# Mutating a minibinder against a bacterial thioredoxin

The target was thioredoxin from Candidatus Fermentithermobacillaceae bacterium.

Target sequence: MANWSEPTKPSGGRRFQAMGLAMILAFVGFWYLWEARLSRTENPGSQVVDVSPDALSEMLEQGKPIVLEFYTNGCPWCDAIEPELERLSQNYGKQIIVAKMNAEKYYVEAGKYRISGVPALVLIDADGSALAIASGYREFDEIVEILKNYEFIK

Starting binder sequence: DYWYGPQERQFREKYPRLYRLIRRLLRLARRSRGGRLYAFFRLATLYGYYRARGDRPAAAQIEYYLRRYFLQ

In silico complex, binder last:
Amino acid sequence: MANWSEPTKPSGGRRFQAMGLAMILAFVGFWYLWEARLSRTENPGSQVVDVSPDALSEMLEQGKPIVLEFYTNGCPWCDAIEPELERLSQNYGKQIIVAKMNAEKYYVEAGKYRISGVPALVLIDADGSALAIASGYREFDEIVEILKNYEFIK
Amino acid sequence: DYWYGPQERQFREKYPRLYRLIRRLLRLARRSRGGRLYAFFRLATLYGYYRARGDRPAAAQIEYYLRRYFLQ
Repeated sequence: MANWSEPTKPSGGRRFQAMGLAMILAFVGFWYLWEARLSRTENPGSQVVDVSPDALSEMLEQGKPIVLEFYTNGCPWCDAIEPELERLSQNYGKQIIVAKMNAEKYYVEAGKYRISGVPALVLIDADGSALAIASGYREFDEIVEILKNYEFIK
Repeated sequence: DYWYGPQERQFREKYPRLYRLIRRLLRLARRSRGGRLYAFFRLATLYGYYRARGDRPAAAQIEYYLRRYFLQ
């Protein structure tokens, strides 16, 4: 029984307490779902560049390895990994390029890398060779460990 | 969905008891309107809990179930 200080409860207390609890839980549930819908806008400025295959080829001319995320629109895990990738770009942007590509829009390119799930991180060497694919959500520290193993960063 | 299988497997491996609860709630939601309301409420509460804990991939998985089975 939540000790809610708001309304005076009339007689018949067990039914009113149950109704009050149900209303609170419904409100909390609705609030969390509504916030979840809006969470996609929590990151209005992304440092992770959204690229086409042509733009990706142009980026390789910079001579840096690329961490390429494949994503789809409306993917909650892709939304969840975005802050991790932004942090990666902020901390290691001098050594690597962090970019993202829509796998539904560029499905031919996603197919060339054998992408079968999103988010997926493709580790592209400076010469354009795809060295590895890390499927699924990963935290910043895990991504850093993977990149150090491939000598993308120091 | 075809794109999200690896995430569901990762979630199932990390939280096997929670996964079984969620599957049970989804089955209950198919059986009756009351079961659907109860399942929706339980999943929304679980979503809030994992969001508050900062477990982004678990919250994302629960959000996927909510959108897939209860929202359009």

All structures and binding effects described here were computed, not measured.

## Helix 4 and the N-terminal segment

The first variant made two mutations in the binder's helix 4: P to G at position 57 and R to Q at position 67. P57 had rested on target Y137, while R67 had sat near another positive charge, target R40. Computed binding went up, and this variant became the template, the best design so far and the base for further mutations.

G57 only grazed target W77 and Y137, Q67 met target P76, and the binder shifted, losing the salt bridge from its R56 to target E84. Less charge repulsion or a smaller residue at position 57 may have helped, but neither mutation was tested alone.

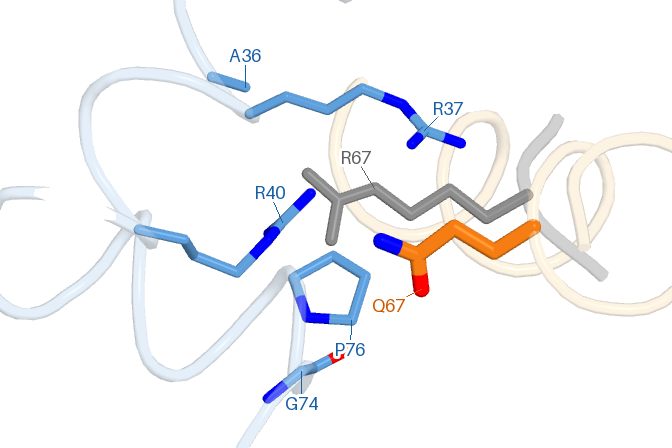
R to Q at position 67, with the old side chain gray, the new one orange, and target residues, including R40 and P76, blue. Here and below, any dashes link polar atoms that lie close in one sampled model; the text counts only contacts that most of the models share.

Next came Y to F at position 2, a loop residue that only brushed target S116. Predicted binding was unchanged, so the template kept Y2. F2 made the same faint contact, suggesting that the tyrosine hydroxyl contributed little.

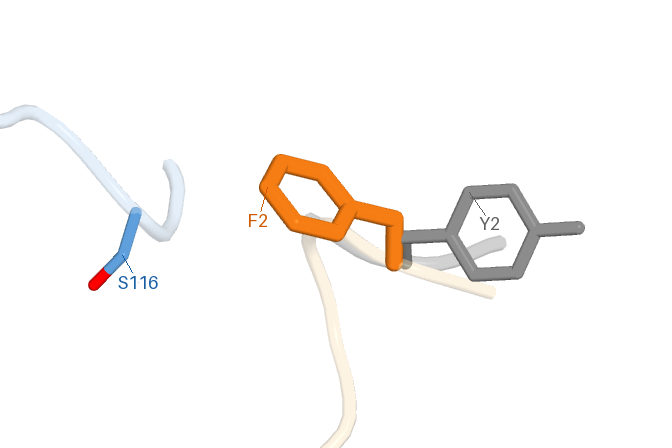
Y to F at position 2, beside target S116.

In helix 1, Q to N at position 7 shortened a side chain that had lain against target W77 and G136 and hydrogen-bonded to the backbone of target V118. The variant ranked far higher and became the template.

N7 kept the W77 contact and the V118 bond, and added a hydrogen bond to the backbone of target Y137, as did binder Q10. Asparagine carries the same amide as glutamine on a chain one methylene shorter, which probably placed it well to bridge the two target loops.

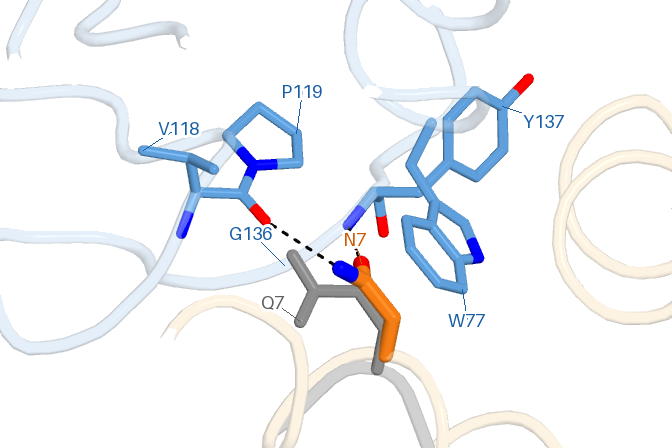
Q to N at position 7, among target W77, V118, G136 and Y137.

## Helix 3 and the residues facing target W77 and V118

Y to T at position 49 removed a helix 3 ring that had leaned on target L25. The mutation was predicted to be neutral and was not kept. T49 found no lasting partner, and contacts with target G29 and L33 also disappeared, so this patch apparently mattered little.

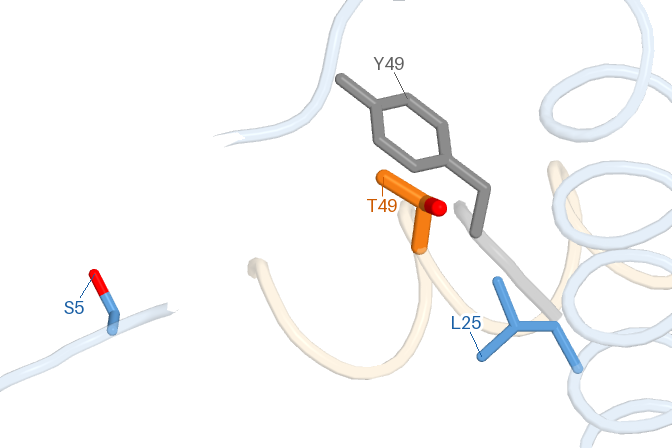
Y to T at position 49, with target S5 and L25.

With N to S at position 7, a hydroxyl replaced the amide that had touched target W77 and bonded to the V118 and Y137 backbones. Computed binding went down sharply, and N7 stayed. The variant could not be placed reliably on the target, leaving its contacts unknown. Serine was plausibly too short to span both loops.

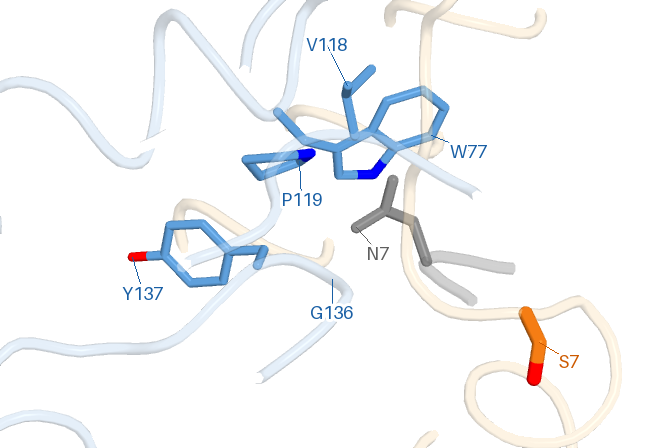
N to S at position 7, laid onto the template's pose near target W77, V118 and Y137.

Binder Y4 had nestled against target C75, W77 and V118. Y to K at position 4 ranked far lower and was discarded. K4 barely reached W77, and binder Q10 lost its bond to target Y137. A flexible, charged side chain was probably a poor substitute for a broad ring on this largely nonpolar surface.

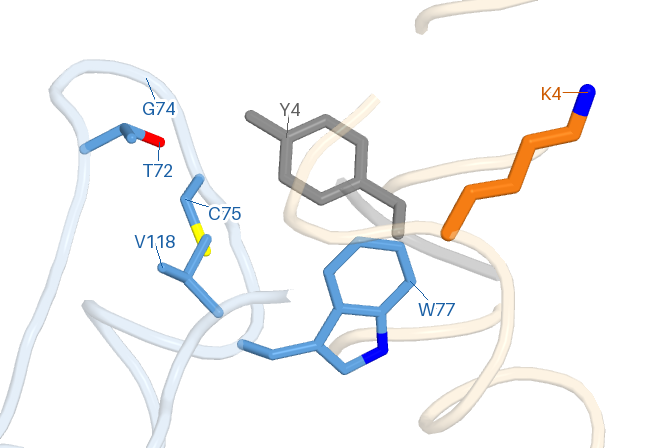
Y to K at position 4, facing target C75, W77 and V118.

Another variant combined N to W at position 7 with Q to W at position 61. Both old residues had contacted target W77, and N7 had also bonded to the target backbone at V118 and Y137. Predicted binding was greatly reduced, and neither mutation was retained. No dependable bound arrangement emerged. Crowding by the large rings or loss of the N7 bonds could have been responsible, but the two mutations' effects could not be separated.

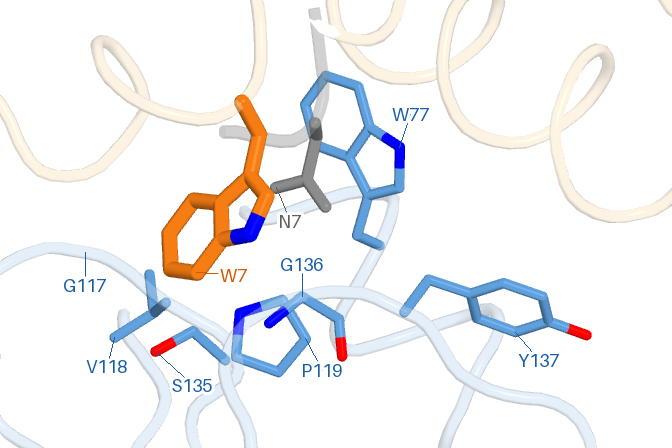
N to W at position 7, with target W77, V118, G136 and Y137.

W to Y at position 3 was then paired with N to V at position 7. W3 had covered target I115 through V118, with a backbone-to-backbone hydrogen bond to V118, while N7 had linked target V118 and Y137. This variant was expected to be a weaker binder, so the template stood.

Y3 only skimmed target S116 through V118. V7 touched target W77 and G136, but its side chain could form no hydrogen bonds. Either loss may have outweighed a new bond from binder Q61 to target W77.

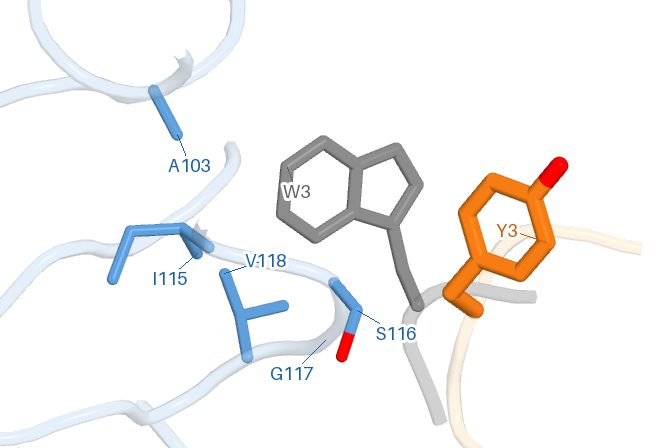
W to Y at position 3, alongside target I115 through V118.

Y to F at position 50 altered a helix 3 residue with no consistent target contact. The variant ranked about level with the template and was set aside. F50 likewise had no steady partner, which may explain the indifference. The binder did shift, gaining a salt bridge from its E63 to target R37 while shedding helix 3 contacts.

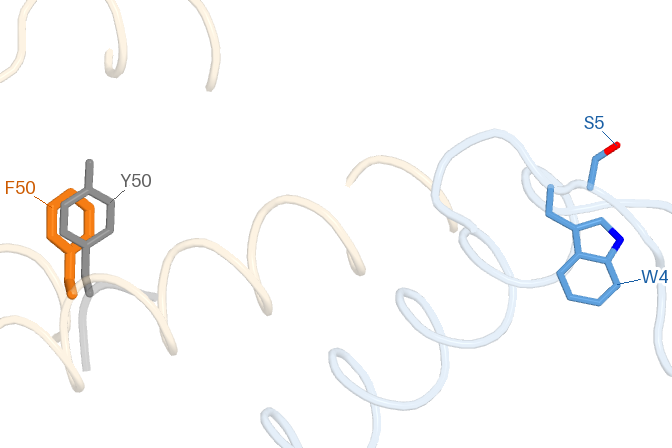
Y to F at position 50, with target W4 and S5.

## Helix 1 along target S135 to E139

K to Y at position 14 replaced a lysine in glancing contact with target E139. The mutation was predicted to be strongly deleterious, and K14 remained. The variant had no trustworthy placement on the target. Losing a positive charge near E139 may have mattered, although so faint a contact did not explain so large an effect.

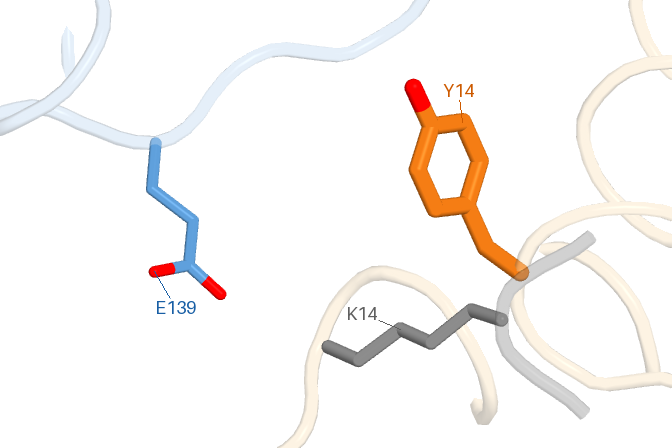
K to Y at position 14, laid onto the template's pose beside target E139.

Binder P6 had sat against target S135. With P to E at position 6, predicted binding was improved, and this variant became the template. E6 reached both S135 and G136 of the target, and the binder moved, giving up helix 3 contacts with target L25, A26 and G29. No salt bridge appeared for E6, so the gain may have come from a better fit once proline's ring no longer constrained the backbone.

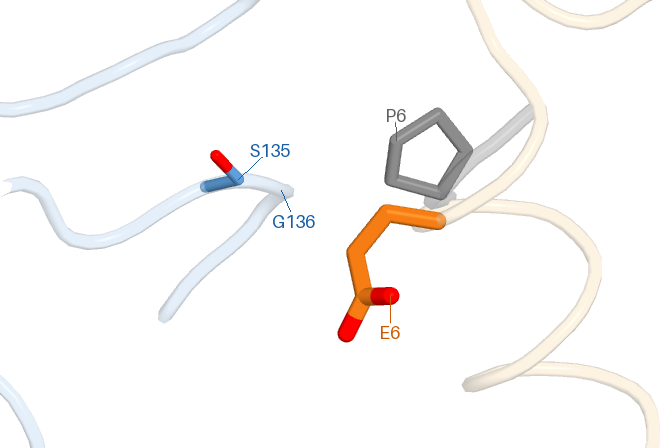
P to E at position 6, next to target S135 and G136.

The following variant carried Y to E at position 2 and Q to M at position 10. Y2 had lightly touched target S116, and Q10 had bonded to the backbone of target Y137. Computed binding held steady, and the pair was not adopted. E2 remained peripheral, while M10 lay against target G136 and R138, and binder E6 lost touch with G136. The new packing may have offset the missing hydrogen bond.

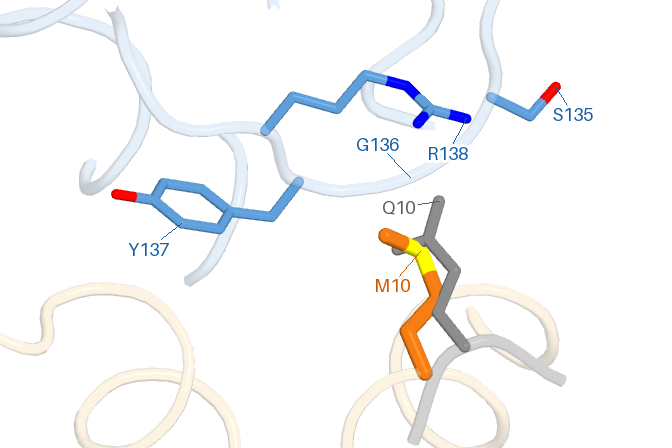
Q to M at position 10, along target S135 through R138.

## Around target P76, W77 and Y137

In helix 4, E to L at position 63 changed a residue resting on target P76. It was predicted to be neutral, and E63 was kept. L63 scarcely met P76, while binder R56 gained contact with target E42. Neither the charge nor close packing at position 63 seemed essential.

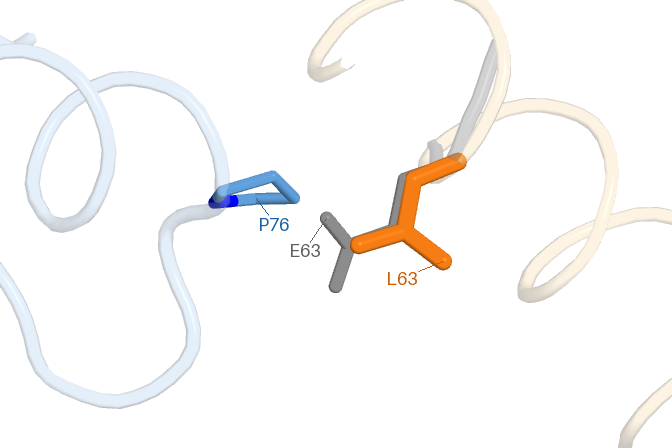
E to L at position 63, near target P76.

N to A at position 7 left a methyl group where asparagine had contacted target W77 and the backbones of target V118 and Y137. The variant ranked far lower and was dropped. A7 still touched W77, but both hydrogen bonds vanished and the binder shifted. As a single mutation, this supported the inference that N7 mattered for its bonds to the backbone, beyond simply touching W77.

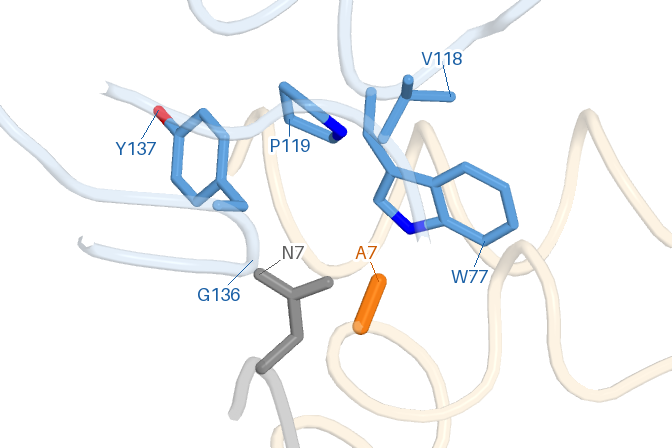
N to A at position 7, among target W77, V118 and Y137.

A to V at position 60 came together with Y to M at position 64. A60 had fitted against target P76 and W77, and Y64 against W77. The result was expected to be a much weaker binder, and the template stayed as it was.

Both new residues contacted target P76 and W77, while binder Q10 switched its backbone partner from target Y137 to S135. The branched valine may have crowded the site, or methionine may have replaced the aromatic ring poorly. Neither could be blamed alone.

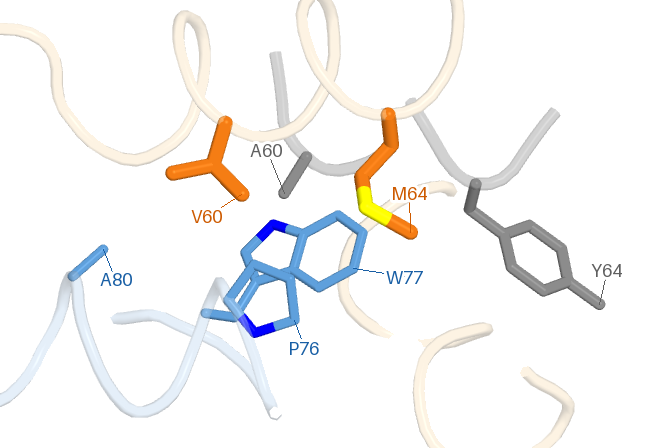
A to V at position 60 and Y to M at position 64, with target P76, W77 and A80.

G to T at position 57 added a side chain where glycine had only grazed target W77 and Y137. Computed binding went down steeply, so G57 was retained. T57 pressed on Y137, as the original proline had, while the binder shifted and its R56 lost contact with that tyrosine. Glycine possibly left room for helix 4 to settle against the target.

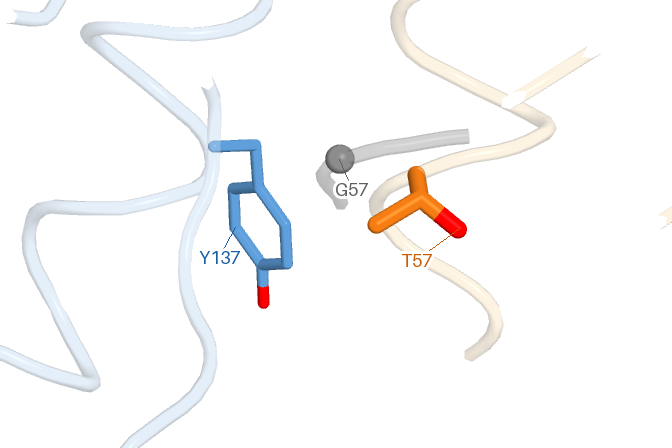
G to T at position 57, beside target Y137.

## The whole interface

The best design carried P to E at position 6, Q to N at position 7, P to G at position 57 and R to Q at position 67. It ranked far higher than the starting design, and its interface was predicted with confidence.

Final binder sequence: DYWYGENERQFREKYPRLYRLIRRLLRLARRSRGGRLYAFFRLATLYGYYRARGDRGAAAQIEYYLQRYFLQ

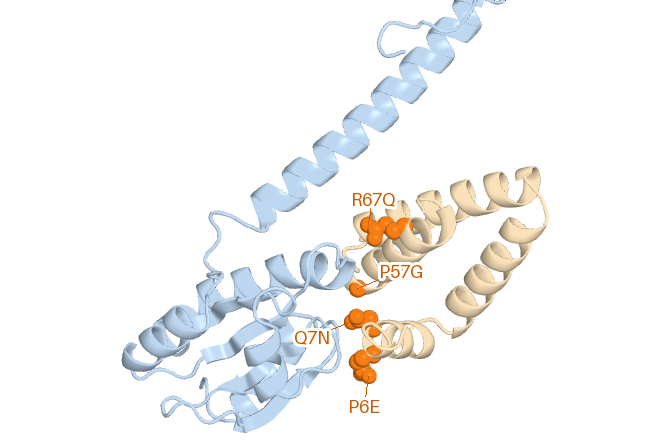
The final complex, with the target pale blue, the binder pale orange and the mutated side chains as orange spheres.

The predictions favored a binder with aromatic rings at positions 3 and 4, covering the target's I115 to V118 loop and its C75 and W77. The clearest preference was for asparagine at position 7, bridging the backbones of target V118 and Y137. Glutamate was favored over proline at position 6, and lysine over tyrosine at position 14, where the final model showed a salt bridge to target E139.

In helix 4, the predictions favored glycine at position 57 and a small A60 alongside an aromatic Y64 against target W77, though those two were tested only together. Binder positions 2, 10, 49, 50 and 63 tolerated the mutations tried. The changes to avoid, by these predictions, were removing the amide at position 7, trading the ring at position 4 for lysine, replacing K14 with tyrosine, and putting branched side chains at position 57 or, less certainly, position 60.